Engineer: A phenylalanine sits in a hydrophobic patch on a helix of our target, the C-terminal domain of guinea pig glutathione S-transferase A. The binder is a nanobody.

The target sequence is DTKERLLIDMYTEGMTDLYELFFKVILAPPEEKDAAKSLIKDRAKNRFLPAFEKVLKSHGQGYLVGNKLSKADILLTELLYMVEEFDASLLANFTLLQALKTRVSNLPNVKKFLQPGSQRKPF

The starting design is QLQLVESGGGLVQAGGSLRLSCTASGSLAYMGWFRQGPGKEREFVAVIDVRRDKAYYVDSVKGRFTISRDNAKNTLYLQMNSLKSEDTAVYYCAAMNTLFNLEYAYWGKGTRVTVSS

Here is the predicted structure of the unmutated complex.
């Protein structure tokens, strides 16, 4: 469906901004790491996580688009694991995102790829 | 267990070029190069997000180094141009599914690059 594909692409693009900040932290010189970490915390807590929580709340469904699994849900779940590994407290107030992360992670074909330390190929 | 084998290191004069290769038995979400200079901690140099086919570089190598992949050969490359003495290090190929918990990363044994002035 063309409209659903556009939403999937839009949400995936929105995730890119946070991915970029994670790479910035990892690649920053030691003296800049604290500032880079603070930027991630601010952007995740005040912009990224609320935006996607609001998407789930707006339709009340378990997936971002079309009430069915799409690549946007898988990529968001991976990003939520990265957020959790960075600072687990950031997810505390985002219950719909936590539910999505759990739901996607427990799918039979996805579960093996999302656990830390697993060997997996890119989707 | 994923296996990574680096090659291509050596001695080169400042301003010169080297191409490092890493033959891998598979891939993970992120593939990259780290380096460890004398008396320093191991640090990121360049990383590819395999799924998004996007490369990221530490600022000190931007414009001089290029990371790339040959999927048919399961090979990761680091083209290093305009080399400086500060690039002297052991370079390690790495594969990982996360960026913040390197306990789960797979590492090669490293290849030494020495840049003389």
């Amino acid at each position: 469906d063309t409209k659903e594909r556009l939403l999937i692409d839009m949400y995936t693009e929105g995730m890119t901004d946070l991915y970029e900040l994670f790479f910035k932290v990892i690649l920053a010189p030691p003296e800049e790491k604290d500032a880079a970490k603070s930027l991630i915390k601010d952007r995740a807590k005040n912009r990224f996580l609320p935006a996607f929580e609001k998407v789930l709340k707006s339709h009340g469904q378990g997936y971002l688009v079309g009430n069915k699994l799409s690549k946007a849900d898988i990529l968001l779940t991976e990003l939520l694991y990265m957020v959790e590994e960075f600072d687990a407290s950031l997810l505390a107030n985002f219950t719909l995102l936590q539910a999505l992360k759990t739901r996607v992670s427990n799918l039979p074909n996805v579960k093996k790829f999302l656990q830390p330390g697993s060997q997996r190929k890119p989707f | 267990q994923l296996q990574l084998v680096e090659s291509g290191g050596g001695l080169v004069q400042a301003g010169g070029s080297l191409r490092l290769s890493c033959t891998a038995s598979g891939s993970l979400a992120y593939m990259g190069w780290f380096r460890q200079g004398p008396g320093k901690e191991r640090e990121f140099v360049a990383v590819i997000d395999v799924r998004r086919d996007k490369a990221y570089y530490v600022d000190s190598v931007k414009g001089r180094f290029t990371i790339s992949r040959d999927n048919a050969k399961n090979t990761l490359y680091l083209q290093m141009n305009s080399l400086k003495s500060e690039d002297t290090a052991v370079y390690y190929c790495a594969a990982m599914n996360t960026l913040f918990n390197l306990e789960y990363a797979y590492w090669g044994k490293g290849t030494r690059v020495t840049v003389s002035s």

How do they meet?

Analyst: That phenylalanine is target F23, numbering sequentially along each chain rather than by an antibody scheme. Binder Y30, V47, Y56 and L99 surround it, while binder F100 lies against target F22, I26, M82 and F86. Binder R51 and K54 form salt bridges with target E78 and E20, respectively. Every structure and outcome here is a computed prediction, with no laboratory measurement behind it.

Engineer: What does R52H do in the binder?

Analyst: Predicted binding is improved. The arginine only rests against target Y19, whereas histidine keeps that contact and hydrogen-bonds to target Y19 and E78. The compact polar ring seems well placed to link them. Binder D49 also gains a hydrogen bond to target Y19, and this variant becomes the working design.

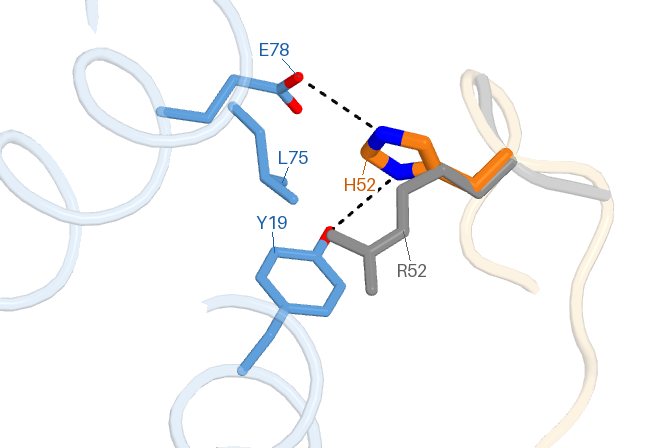
R52H with target Y19, L75 and E78, the old binder overlaid on the new pose, with the old side chain gray, the new one orange and target residues blue. Here and below, any dashes link polar atoms that lie close in one sampled model; a bond that most other predictions lack is treated as absent in the text.

Engineer: And H52R together with L99Y?

Analyst: That variant is far less likely to bind, by the model, and has no reliable placement. The reversal removes the histidine's hydrogen bonds, while tyrosine replaces a leucine lying against target F23 and I26. Since only L99Y separates this from the starting design, the larger, more polar ring probably fits poorly.

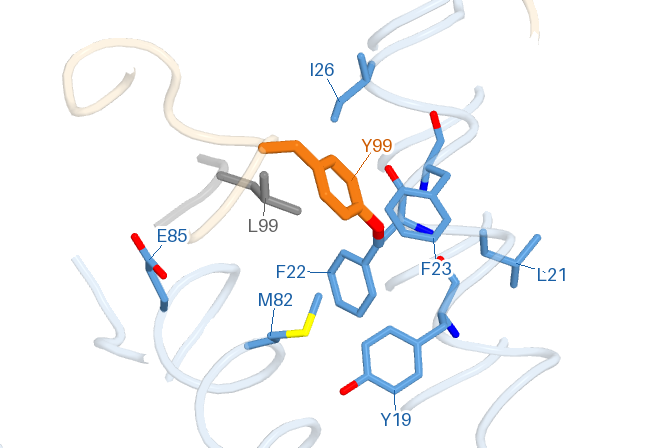
L99Y with nearby target residues, including F23, I26 and E85.

Engineer: How about G26M with T98R?

Analyst: Predicted binding is reduced. Binder position 26 has no consistent contact either way, and the arginine touches target E85 as threonine does, without forming a salt bridge. These contacts don't explain the decline.

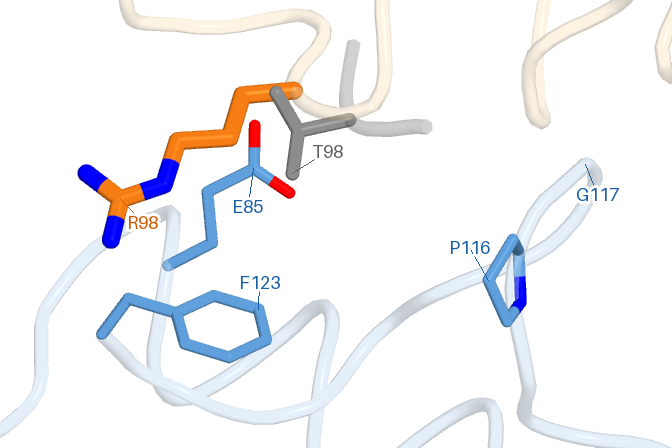
T98R with target E85, P116, G117 and F123.

Engineer: What comes of A29F and Y56S?

Analyst: They greatly reduce predicted binding, and the binder shifts. Its position 29 goes from grazing target R120 to resting on target E85. Serine keeps the tyrosine's contact with target F23 but trades target E20 for L27. Either lost aromatic surface or added bulk could be responsible.

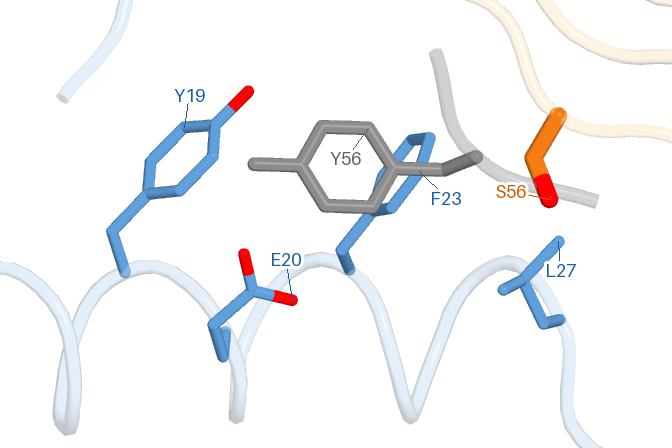
Y56S with target Y19, E20, F23 and L27.

Engineer: Y30T with R51H?

Analyst: By the model, binding becomes much less likely, and no dependable arrangement emerges. In the working design, Y30 covers part of target F23, and binder R51 pairs with target E78. Threonine is smaller, and histidine is shorter and mostly uncharged, so both interactions may suffer.

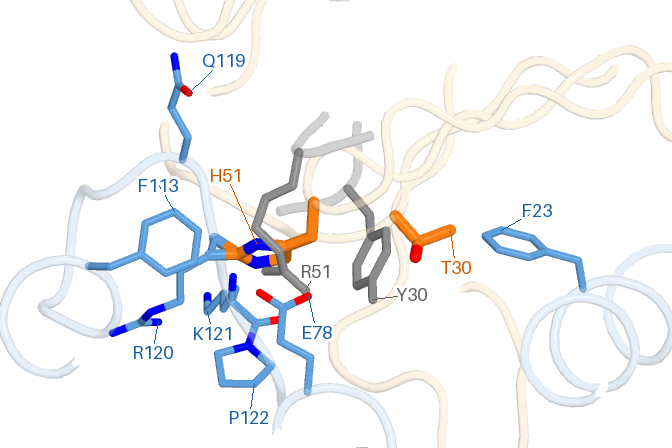
R51H and Y30T with target residues including F23, E78 and F113.

Engineer: What about H52W alone?

Analyst: Predicted binding is sharply reduced. The hydrogen bonds to target Y19 and E78 disappear, and the binder moves, with tryptophan lying against target K71, I74 and L75. The bigger ring apparently cannot reproduce histidine's polar link, so the working design keeps H52.

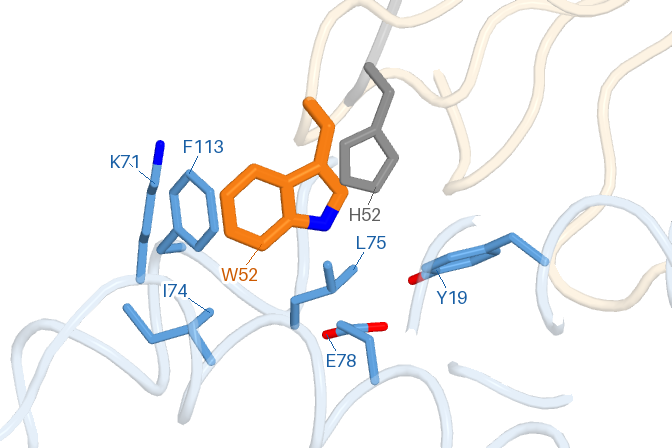
H52W with target Y19, K71, I74, L75, E78 and F113.

Engineer: How do D49L and F100M fare?

Analyst: The variant is much less likely to bind, by the model, which cannot place it with confidence. Leucine cannot make the aspartate's hydrogen bond to target Y19. Flexible methionine replaces a flat ring nestled among target F22, V25, I26 and F86. Either loss might be enough.

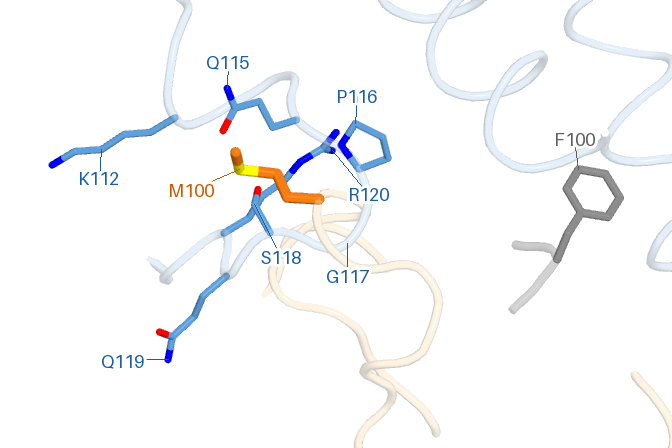
F100M, with the variant overlaid on the earlier pose, and target K112 and Q115 through R120.

Engineer: And the single substitution R51N?

Analyst: It greatly reduces predicted binding. Asparagine still touches target F113, but the salt bridge to target E78 is gone, and a new hydrogen bond from binder T98 to target E85 doesn't compensate. This suggests that arginine's charge and reach matter here.

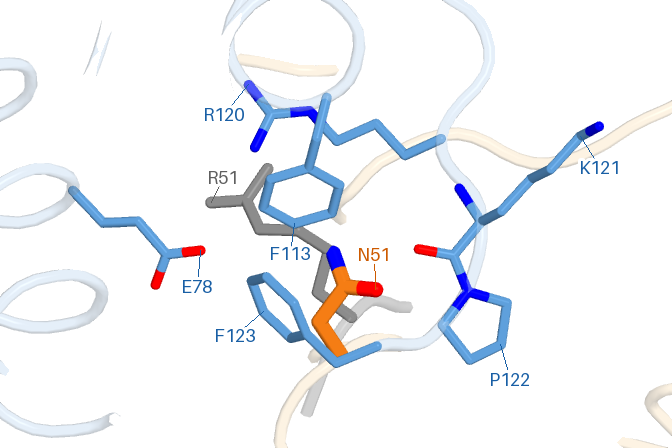
R51N with target residues including E78, F113 and R120.

Engineer: What happens with L28F and F100Y?

Analyst: Predicted binding is strongly reduced, with no trustworthy pose to inspect. Binder L28 has no regular partner in the working design, whereas F100 occupies the hydrophobic patch around target F22. A hydroxyl could be costly to bury there, though the other substitution may contribute.

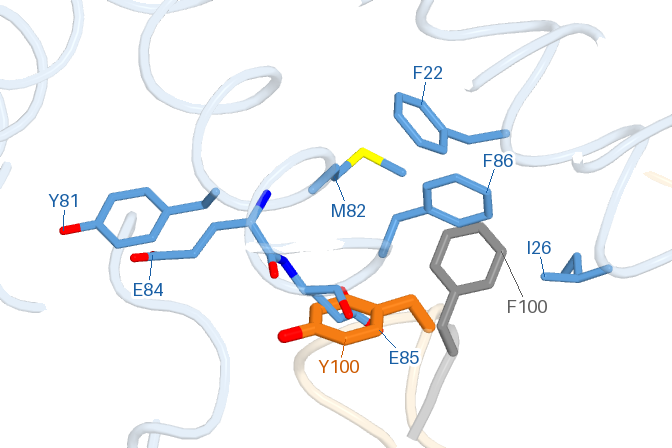
F100Y, with the variant overlaid on the earlier pose, and target residues including F22, I26 and F86.

Engineer: Suppose we pair D49M with Y56K.

Analyst: The model makes that variant far less likely to bind. Lysine forms a salt bridge with target E20, which the tyrosine lay against, and still touches target F23. Methionine touches target Y19 but loses the hydrogen bond. The binder shifts, also losing hydrogen bonds to target E78 and E85, so the new charge pair seems a poor exchange.

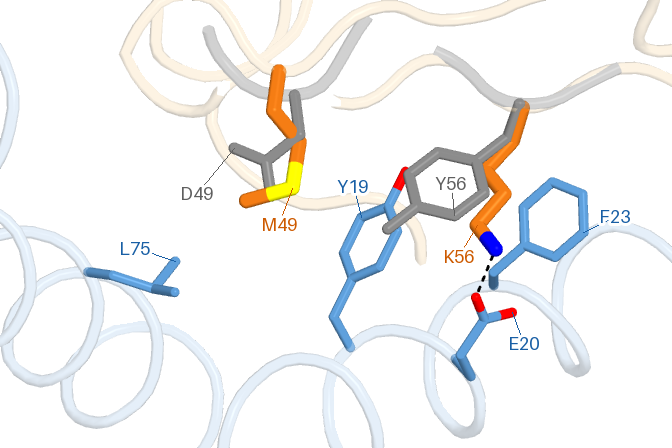
Y56K and D49M with target Y19, E20, F23 and L75, the old binder overlaid on the new pose.

Engineer: What about A29N with T98G?

Analyst: Predicted binding is improved, and both join R52H in the working design. Where alanine only brushes target R120, asparagine hydrogen-bonds to the backbone of target F123. Glycine gives up most of threonine's contact with target E85, and binder N101 now rests there. The gain could come from the new bond, a freer loop or both.

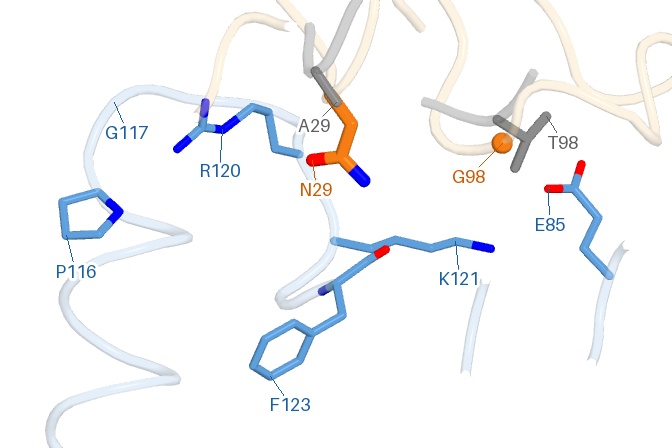
A29N and T98G with target residues including E85, R120 and F123.

Engineer: F100E and N101S?

Analyst: Binding is far less likely, by the model, and the binder finds no convincing position. Both original residues hold target E85 through their backbones, and the phenylalanine also meets target F22, I26 and F86. A negative charge among hydrophobic groups and beside a glutamate is the likelier problem, although N101S isn't assessed separately.

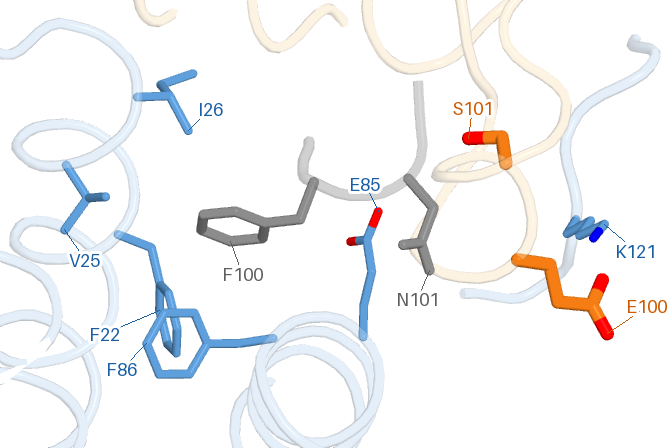
F100E and N101S, with the variant overlaid on the earlier pose, and target residues including F22, E85 and F86.

Engineer: How does D49V with F100Y turn out?

Analyst: Predicted binding is greatly reduced. Tyrosine keeps the phenylalanine's contacts and adds a hydrogen bond to the backbone of target F22. Valine touches target Y19 and F23 but lacks the aspartate's hydrogen bond. The binder shifts, and its N29 and Y30 gain bonds to target E78. Extra hydrogen bonds evidently guarantee nothing, and neither substitution can be singled out.

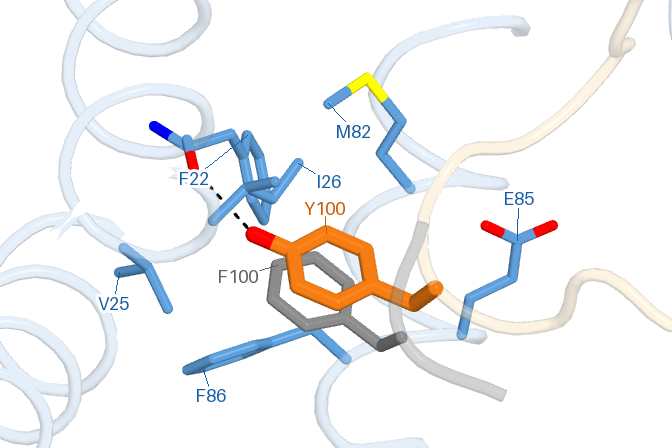
F100Y with target F22, V25, I26, M82, E85 and F86.

Engineer: And N97P with Y104K?

Analyst: This variant is more likely to bind, by the model, so both enter the working design. Proline rests on target P116, whereas asparagine touched target K121. Binder position 104 has no lasting contact before or after. Elsewhere, binder A24 meets target F123, and binder S27 hydrogen-bonds to the backbone of target R120. Proline may stiffen its loop helpfully, but the credit belongs to the pair.

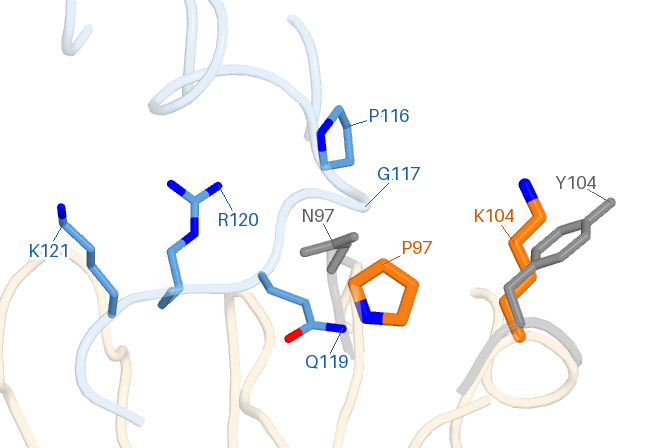
N97P and Y104K with target residues including P116, R120 and K121.

Engineer: What does R51I do?

Analyst: It reduces predicted binding. Isoleucine stays against target F113 and R120 but loses the salt bridge to target E78 and a hydrogen bond to the target's F113 backbone. Binder A24, S27 and M31 also leave target F123. Removing a positive charge near target R120 apparently doesn't repay those losses.

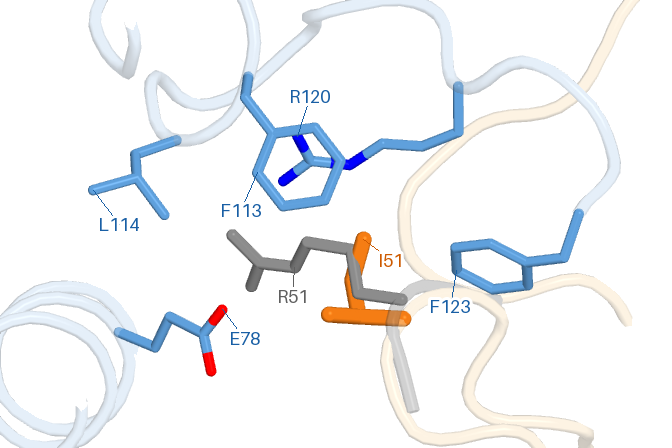
R51I with target E78, F113, L114, R120 and F123.

Engineer: How about N29P with H52W?

Analyst: Predicted binding is reduced. Proline only skims target P116, losing asparagine's hydrogen bonds to that residue's backbone and to target R120. Tryptophan keeps a bond to target E78 but leaves target Y19 for L75 and F113. The binder shifts, and its S27 releases the target backbone. Either substitution could be behind this.

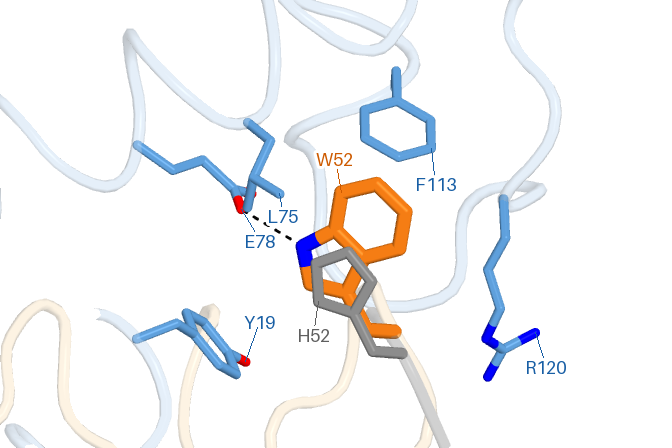
H52W with target Y19, L75, E78, F113 and R120.

Engineer: Which design is best overall?

Analyst: The one carrying A29N, R52H, N97P, T98G and Y104K. Its predicted binding is greatly improved over the start, and its interface is modelled with confidence.

Its sequence is QLQLVESGGGLVQAGGSLRLSCTASGSLNYMGWFRQGPGKEREFVAVIDVRHDKAYYVDSVKGRFTISRDNAKNTLYLQMNSLKSEDTAVYYCAAMPGLFNLEKAYWGKGTRVTVSS

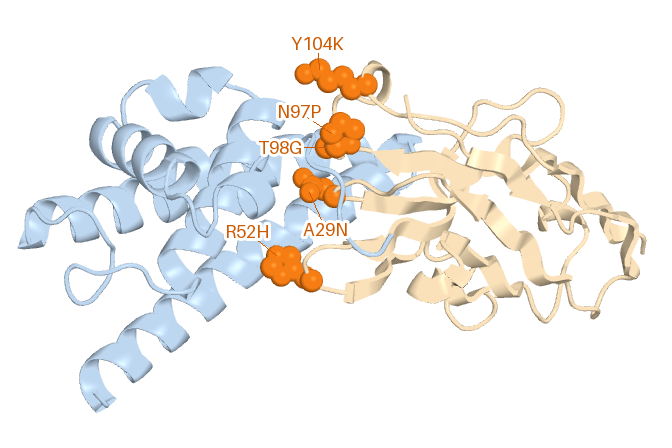
The whole final complex, with the target pale blue, the binder pale orange and side chains that differ from the start as orange spheres.

Engineer: So what does this target want from a binder?

Analyst: The predictions favor hydrophobic cover for target F22, F23, I26 and F86, supplied by binder Y30, Y56, L99 and F100. Beside that, they favor a polar network: a long, positive side chain at binder 51 for target E78, a compact histidine at binder 52 linking target Y19 and E78, and binder D49 bonding to target Y19. Toward the target's C-terminal loop, they favor a hydrogen-bonding asparagine at binder 29 and proline at 97, followed by glycine, though these come from paired substitutions.

The clearest things to avoid in the binder are neutral replacements for R51 and tryptophan at 52. With less certainty, because other changes accompany them, the predictions also disfavor hydrophobic residues at 49, tyrosine at 99, losing the rings at 30 or 56, and replacing F100, even with tyrosine.